The target is ParE, a plasmid stabilization system protein from Flavobacterium, with the sequence: MRKLVLTTLARENLKDVFEFIEAEFGVNSRVKFANKVSKSLNLIVKNPELFPKSELNIRIHKCVITKQSTLYYTYTIKEIKVLSVFDTRQNPSKIKKFI

The starting binder is a nanobody (VHH) of 126 residues, with the sequence: EVQLVESGGGLVQAGDSLRLSCTASGRTFSPGTMAWFRQAPGKEREFVSVIWRSDGDTDYADSVRGRFSISADSAKNTVYLQMNSLKPEDTAVYYCAVGELAVRATAGEPEDYDHWGQGTQVTVSS

The predicted pose of the binder on its target:
């Protein structure tokens, strides 16, 4: 089983999305979102080729978690590295900086 | 914020059993992963056991497999560690930890846990 590593940016991205969802939609929505992220990450660990490559870089894959949230990752033989998480409901002027 | 309180530590003899408890309190927080770590004097904190909320699955460090059992009571926000056939090598401070995500590949990594208890001492004499 490959090791899964979240970058500092990816951890911060997830924290921001969790806090936004809780503030706007409540704790139950945050829990549901956390479950979807968890399922997606477990699928990526089982098969990192499952999700398509990003147009930005052929070594980067993109995993759509929900209609609003996408996770970007790379992988090697030994590890999965989660690079960032993007949610379209956040400030549009800041969205261009996450990739 | 979330507070974790461990209890059940103590001094026992080799071959004895202990049951540790960890209760989460504070604002509503639904951890996807609950785990036990331990740290002996002069050593690094090491993984002991984990339980995932989504399916109730569990895992253990090889050094404790078959002797220790983790369980959870969601109604009480409590995770337990039943420690049987204790050895002097099990002497350590035992820490409870929780993480929001339920990802199997990160279970042994302390940096992937969001909240930690203050620990409870377990001492096993020969």
């Amino acid at each position: 089983m490959r090791k899964l590593v979240l970058t500092t940016l990816a951890r911060e991205n997830l924290k921001d999305v969790f806090e936004f969802i809780e503030a706007e939609f409540g704790v139950n929505s945050r829990v549901k979102f956390a479950n979807k992220v968890s399922k997606s990450l477990n699928l990526i660990v089982k098969n990192p080729e499952l999700f398509p490559k990003s147009e930005l870089n052929i070594r980067i894959h993109k995993c759509v978690i929900t209609k609003q949230s996408t996770l970007y990752y790379t992988y090697t033989i030994k590890e999965i590295k989660v690079l960032s998480v993007f949610d379209t409901r956040q400030n549009p002027s800041k969205i261009k900086k996450f990739i | 914020e979330v507070q974790l309180v461990e209890s059940g530590g103590g001094l026992v003899q080799a071959g004895d059993s202990l049951r540790l408890s960890c209760t989460a309190s504070g604002r509503t927080f639904s951890p996807g992963t609950m785990a036990w770590f331990r740290q002996a004097p002069g050593k690094e904190r090491e993984f002991v056991s984990v339980i995932w909320r989504s399916d109730g699955d569990t895992d253990y460090a090889d050094s404790v497999r078959g002797r220790f059992s983790i369980s959870a009571d969601s109604a009480k926000n409590t995770v337990y560690l039943q420690m049987n056939s204790l050895k002097p090598e099990d002497t350590a401070v035992y820490y409870c930890a929780v993480g929001e995500l339920a990802v199997r590949a990160t279970a042994g990594e302390p940096e992937d846990y969001d909240h930690w208890g203050q620990g409870t001492q377990v001492t096993v004499s020969s």

Residues are numbered sequentially along each chain, without an antibody numbering scheme. All structures are computer models, and the effects on binding are predicted from them rather than measured.

The site combines a helical face of ParE with a strand near its N-terminus. From the binder's CDR1, Arg27 forms a salt bridge with target Glu22, while Thr28 and Ser30 rest against target Val27 and Val31. Arg53 of CDR2 hydrogen-bonds to target Asn35. In CDR3, Glu100 pairs with target Arg30, residues 101 to 106 run across the helical face to target Leu4 on the strand, and Glu111 and Asp112 reach target Arg11. All mutations are in the binder, and each mutant is compared with the current lead, initially the starting design.

The first mutant, p.Pro31Ile + p.Gly32Ala, replaces two CDR1 residues that have no persistent contact with ParE. It is computed to be favorable and becomes the current lead. Neither new residue engages the target, but binder Phe29 now lies against target Val27. Replacing proline and glycine changes the conformations open to a backbone, so the pair may act by reshaping the loop.

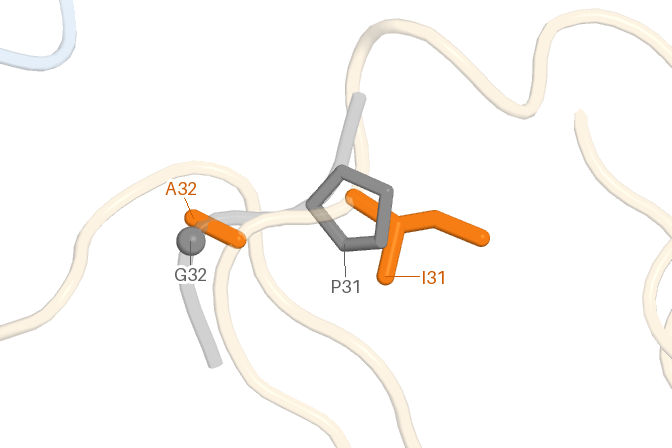
The p.Pro31Ile + p.Gly32Ala site, with old side chains in gray and new ones in orange; target residues, blue in close-ups, are too distant to appear here. The close-ups each come from a single predicted structure, whose polar contacts are dashed; the description keeps to bonds found in a majority of the models.

The mutation p.Phe29Tyr adds a hydroxyl to the CDR1 ring that touches target Val27. It is computed to be about neutral and is not kept. Tyr29 retains that contact, meets target Glu22 and Val31, and hydrogen-bonds to Glu22. The new bond may only repay the cost of stripping water from its polar partners.

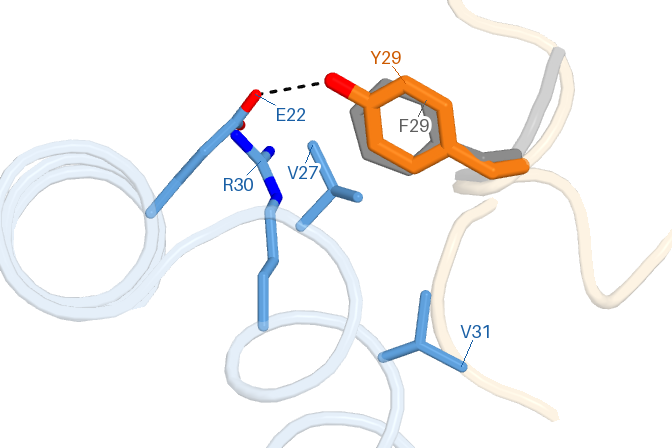
The p.Phe29Tyr site with target Glu22, Val27, Arg30 and Val31.

In CDR3, p.Leu101Thr puts a small polar side chain in place of a leucine seated against target Ala34 and Val37. The change is computed to be strongly unfavorable, and the current lead stands. The mutant has no reliable modelled placement, so its contacts cannot be read. Threonine probably lacks the reach and the nonpolar surface to cover this part of the helix.

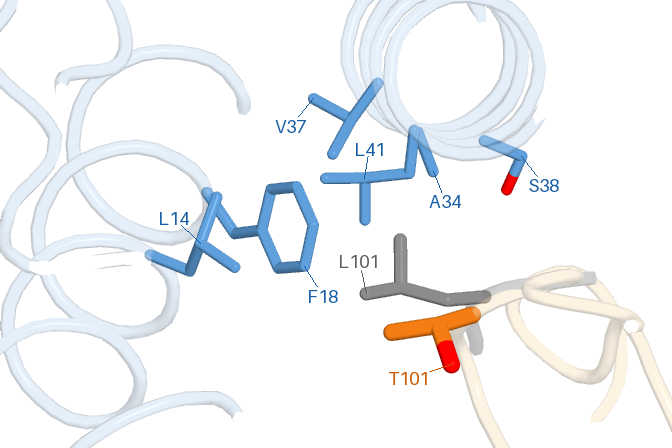
The p.Leu101Thr mutant laid onto the current lead's pose, with target Leu14, Phe18, Ala34, Val37, Ser38 and Leu41.

With p.Leu101Asp, a carboxylate replaces the same leucine beside target Ala34 and Val37. This mutant is computed to be highly unfavorable and is set aside. How it would sit on ParE is uncertain. A likely difficulty is that aspartate would have to shed water in hydrophobic surroundings that offer its charge little compensation.

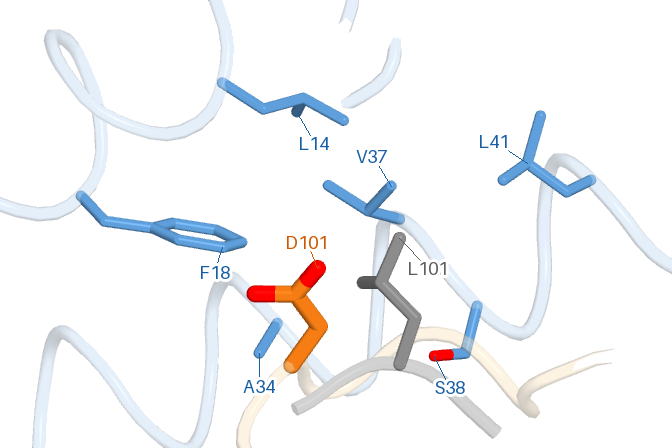
The p.Leu101Asp mutant superposed on the current lead's pose, near target Leu14, Phe18, Ala34 and Val37.

The double mutant p.Val103Leu + p.Ala105Gly enlarges a CDR3 residue touching target Ser38 and Leu41 and removes the methyl group of another touching target Val45. It is computed to be strongly unfavorable, and neither mutation is retained. Leu103 contacts target Leu4 and Leu41, whereas Gly105 only grazes target Met1. Lost packing at Val45, a looser backbone or a poorly fitting leucine could each contribute.

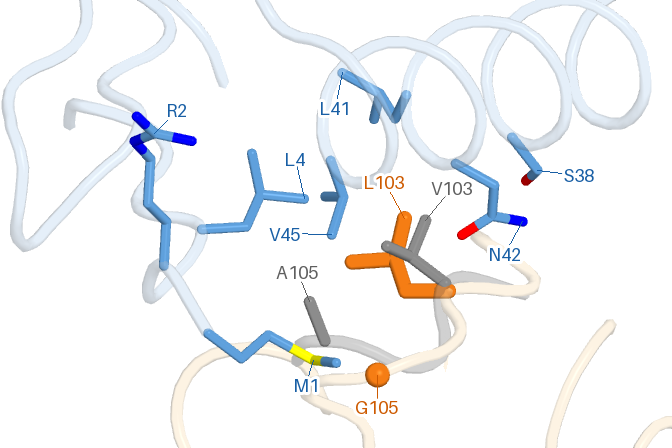
The p.Val103Leu + p.Ala105Gly sites with target residues including Met1, Leu4, Ser38, Leu41 and Val45.

The mutation p.Leu101Val shortens the side chain facing target Ala34 and Val37 while keeping it hydrophobic. It is computed to be unfavorable by a wide margin, so leucine stays. Val101 touches target Phe18, Val37 and Ser38, and binder Val103 loses its contact with Ser38. Hydrophobicity alone appears insufficient: valine branches next to the backbone and probably cannot fill the space as leucine does.

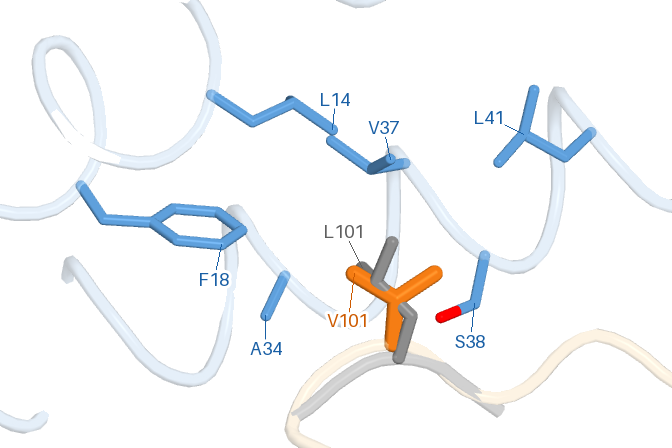
The p.Leu101Val site with target Leu14, Phe18, Ala34, Val37, Ser38 and Leu41.

In p.Leu101Gln, the leucine against target Ala34 and Val37 gives way to a flexible, uncharged amide. The result is computed to be strongly unfavorable, leaving the current lead unchanged. No dependable arrangement of the complex emerges. Glutamine has ample length, so the mutants at this position together suggest a need for both leucine's shape and its nonpolar character.

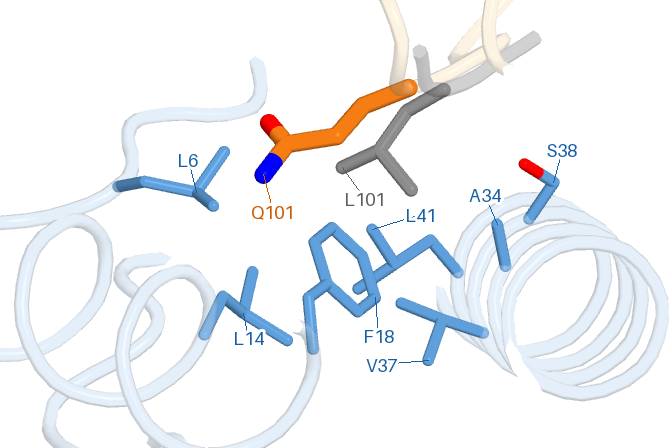
The p.Leu101Gln mutant laid onto the current lead's pose, among target residues including Leu6, Phe18, Ala34 and Val37.

Further along CDR3, p.Asp112Gln neutralizes a residue that forms a salt bridge with target Arg11. It is computed to be favorable and is carried forward. Gln112 has no stable target contact in this model. Elsewhere, binder Glu100 gains contact with target Ala34, binder Val103 trades target Ser38 for Leu4, and binder Ala105 trades target Val45 for Met1. These exchanges do not clearly explain the gain, although a salt bridge can be worth little when water competes for both charges.

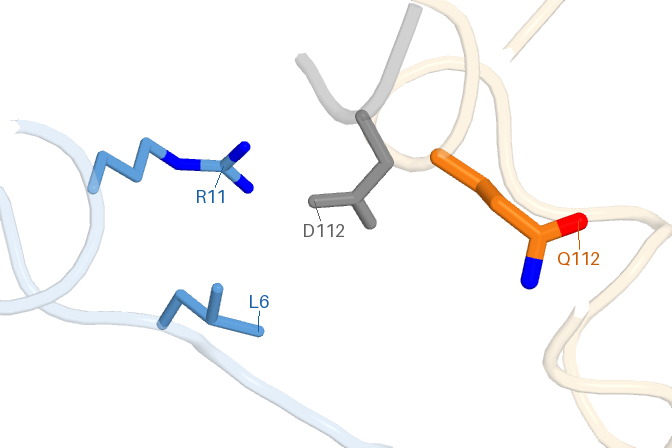
The p.Asp112Gln site with target Leu6 and Arg11.

The mutant p.Gly99Leu + p.Glu111Ser alters a CDR3 glycine with no lasting target contact and a glutamate that now only brushes target Arg11. The pair is computed to be favorable and joins the current lead. Leu99 makes no lasting contact either, while Ser111 forms a backbone hydrogen bond to Arg11. Binder Leu101 exchanges target Ala34 for Leu6, binder Val103 returns from target Leu4 to Ser38, and binder Ala105 reaches target Lys3. The backbone bond from binder Arg104 to target Asn42 is lost. The loop may settle better against the strand, though neither mutation can be credited alone.

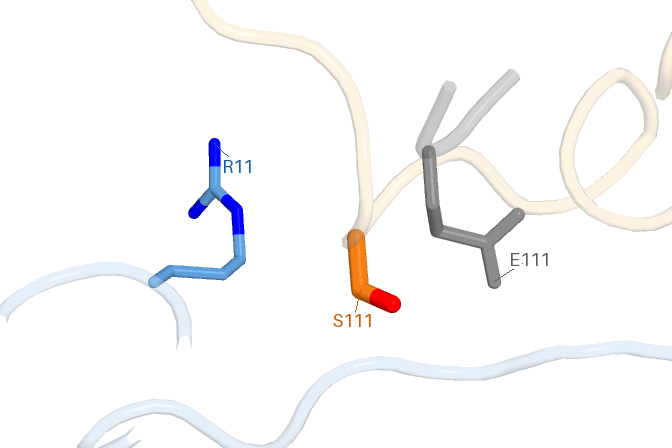
The p.Glu111Ser site with target Arg11.

The mutation p.Ala102Thr enlarges a CDR3 residue whose backbone hydrogen-bonds to target Ser38 and Asn42. It is computed to be essentially neutral, and alanine is retained. Thr102 preserves both bonds, although binder Leu101 loses contact with target Leu6. The tolerance plausibly arises because this position works through its main chain.

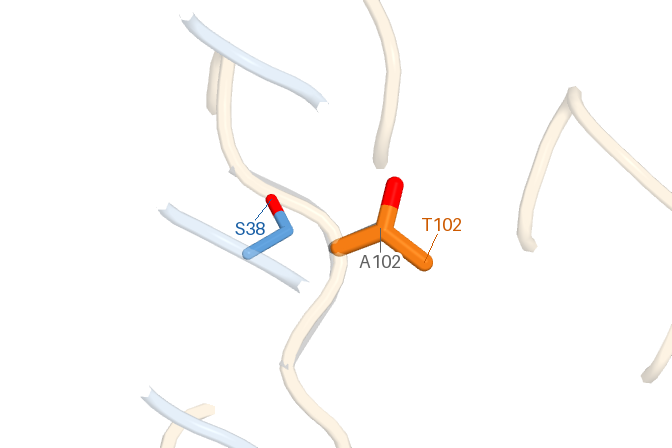
The p.Ala102Thr site with target Ser38.

With p.Thr106Ser, a methyl group is removed from the CDR3 residue resting on target Leu4. The effect is computed to be about neutral, and the current lead is unchanged. Ser106 hydrogen-bonds to the backbone of Leu4, while binder Val103 switches from target Ser38 to Leu4. These interactions may offset the packing that threonine supplies.

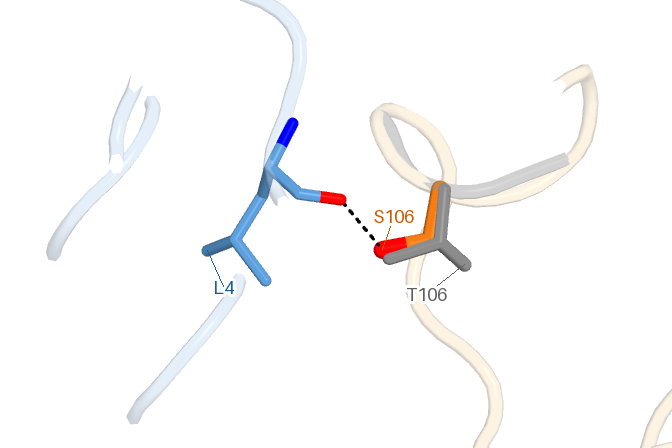
The p.Thr106Ser site with target Leu4.

The mutant p.Thr106Ile + p.Ser111Thr changes both the threonine against target Leu4 and the serine whose backbone bonds to target Arg11. It is computed to be neutral overall and is not adopted. Ile106 still lies on Leu4, Thr111 makes only marginal contact with Arg11, and binder Leu101 loses target Leu6. Position 106 seems able to do without its hydroxyl, although opposing effects of the two mutations could cancel.

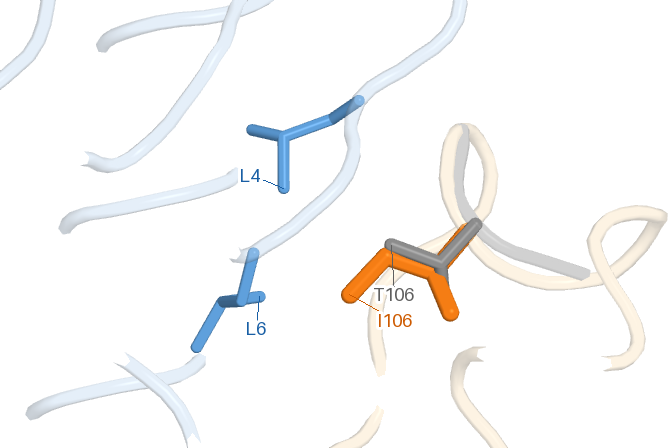
The p.Thr106Ile site with target Leu4 and Leu6.

The mutation p.Gln112Lys replaces a glutamine that, in the current lead, lies along target Val5 and Leu6 and hydrogen-bonds to the Leu6 backbone. It is computed to be unfavorable, so glutamine remains. Lys112 bonds instead to the backbone of target Leu4. Binder Phe29 gains target Val31, binder Leu101 trades target Leu6 for Phe18 and Ala34, and binder Val103 and Ala105 lose target Ser38 and Lys3, respectively. Poorer packing along the strand and a positive charge near target Arg11 are both plausible causes.

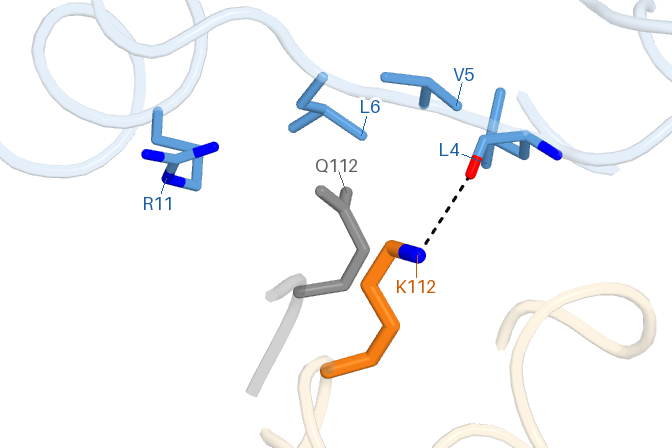
The p.Gln112Lys site with target Leu4, Val5, Leu6 and Arg11.

At the adjacent position, p.Tyr113Gln removes the aromatic ring from a residue whose backbone hydrogen-bonds to target Arg11. The mutant is computed to be strongly unfavorable and is discarded. Gln113 has no persistent target contact, and the nanobody shifts on ParE. Binder Thr33 and Trp52 now meet target Asn35, with Trp52 also reaching target Lys39. The salt bridge from binder Arg27 to target Glu22 disappears, as do the contacts of binder Leu101 and Val103 with target Leu6 and Ser38. Since the original bond uses the main chain, the ring probably matters by supporting the conformation of CDR3.

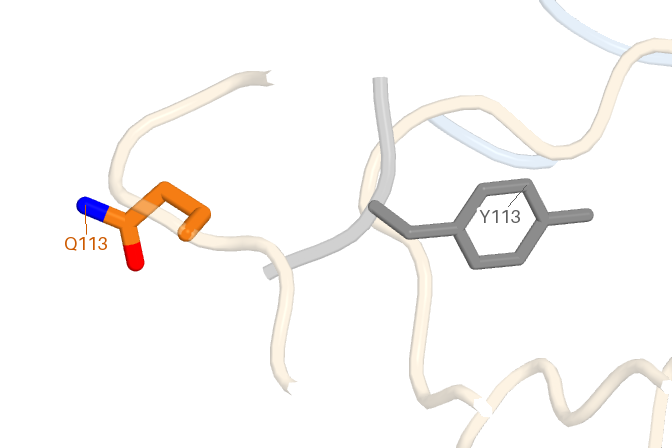
The p.Tyr113Gln site with the old binder laid onto the new pose and no target residue near enough to draw.

In CDR1, p.Phe29Tyr is now made in a current lead with an altered CDR3, where Phe29 still touches target Val27. It is again computed to be about neutral and is not kept. Tyr29 contacts Val27 and both touches and hydrogen-bonds to target Glu22, while binder Arg27 gains a salt bridge with target Glu19. As before, the added polar interactions may do little more than replace those with water.

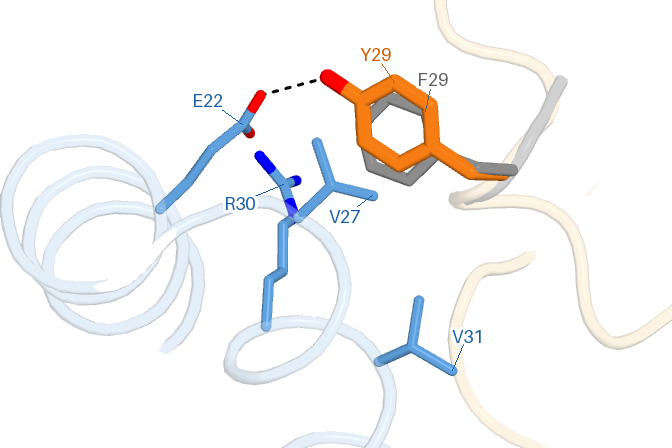
The p.Phe29Tyr site alongside target Glu22, Val27, Arg30 and Val31.

The mutant p.Val103Leu + p.Ala105Trp enlarges two CDR3 residues. Val103 touches target Ser38 and Leu41, while Ala105 sits among target Lys3, Leu4 and Val45 and shares a main-chain hydrogen bond with Leu4. The combination is computed to be strongly unfavorable and is not retained. Leu103 keeps only Leu41, and Trp105 contacts target Met1 and Val45 without the bond to Leu4. Binder Leu101 moves from target Leu6 to Ala34, and binder Tyr113 loses its bond to target Arg11. Tryptophan may push the loop off the strand, but p.Val103Leu occurs in both mutants at these positions and could account for much of either loss.

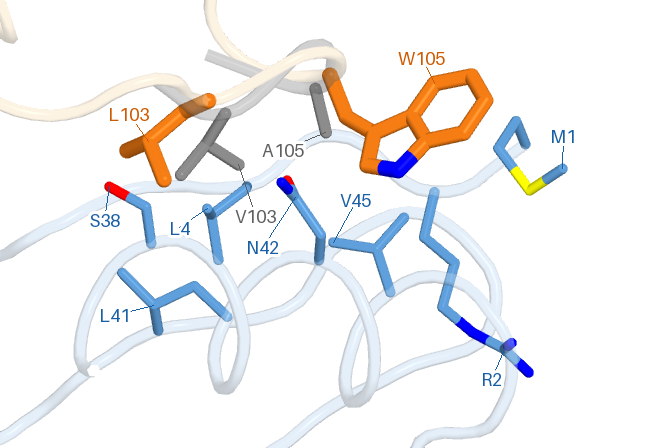
The p.Val103Leu + p.Ala105Trp sites with target residues including Met1, Leu4, Ser38, Leu41 and Val45.

The best design overall carries p.Pro31Ile + p.Gly32Ala + p.Gly99Leu + p.Glu111Ser + p.Asp112Gln. It is computed to be far more favorable than the starting nanobody, and its interface is predicted with confidence. Its sequence is: EVQLVESGGGLVQAGDSLRLSCTASGRTFSIATMAWFRQAPGKEREFVSVIWRSDGDTDYADSVRGRFSISADSAKNTVYLQMNSLKPEDTAVYYCAVLELAVRATAGEPSQYDHWGQGTQVTVSS

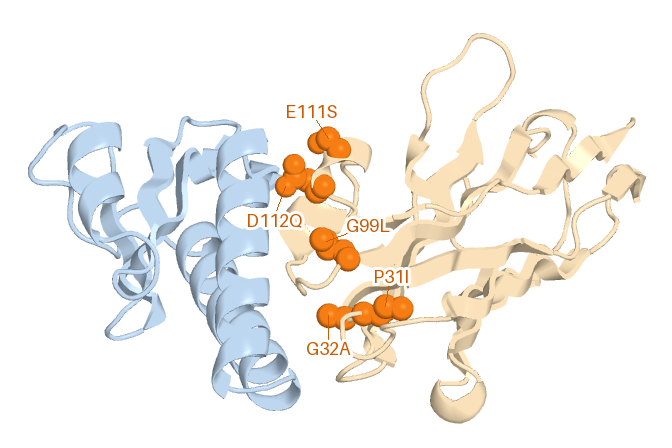
The whole final complex, with the target in pale blue, the binder in pale orange and side chains that differ from the start as orange spheres.

The predictions favor a binder whose CDR3 spans the helical face and the N-terminal strand of ParE. The clearest preference is for leucine at binder position 101, against target Leu6, Leu14 and Val37. Around it, they favor keeping Val103 against target Ser38 and Leu41 together with the small Ala105, whose backbone pairs with target Leu4. Neutral glutamine suits position 112 beside the strand, and tyrosine is preferred to glutamine at 113. Target Arg11 is then met by the backbones of binder Ser111 and Tyr113 and by a salt bridge from Asp114. Further salt bridges, not tested by mutation, join binder Arg27, Glu100 and Glu109 to target Glu22, Arg30 and Lys3, respectively. The binder pairs Ile31 with Ala32 and Leu99 with Ser111 are also favored, possibly through loop shape.

Binder positions 29, 102 and 106 accept the modest changes tried, without predicted gain. The predictions argue against shorter or polar residues at 101, lysine at 112, loss of the ring at 113, and leucine at 103 combined with glycine or tryptophan at 105.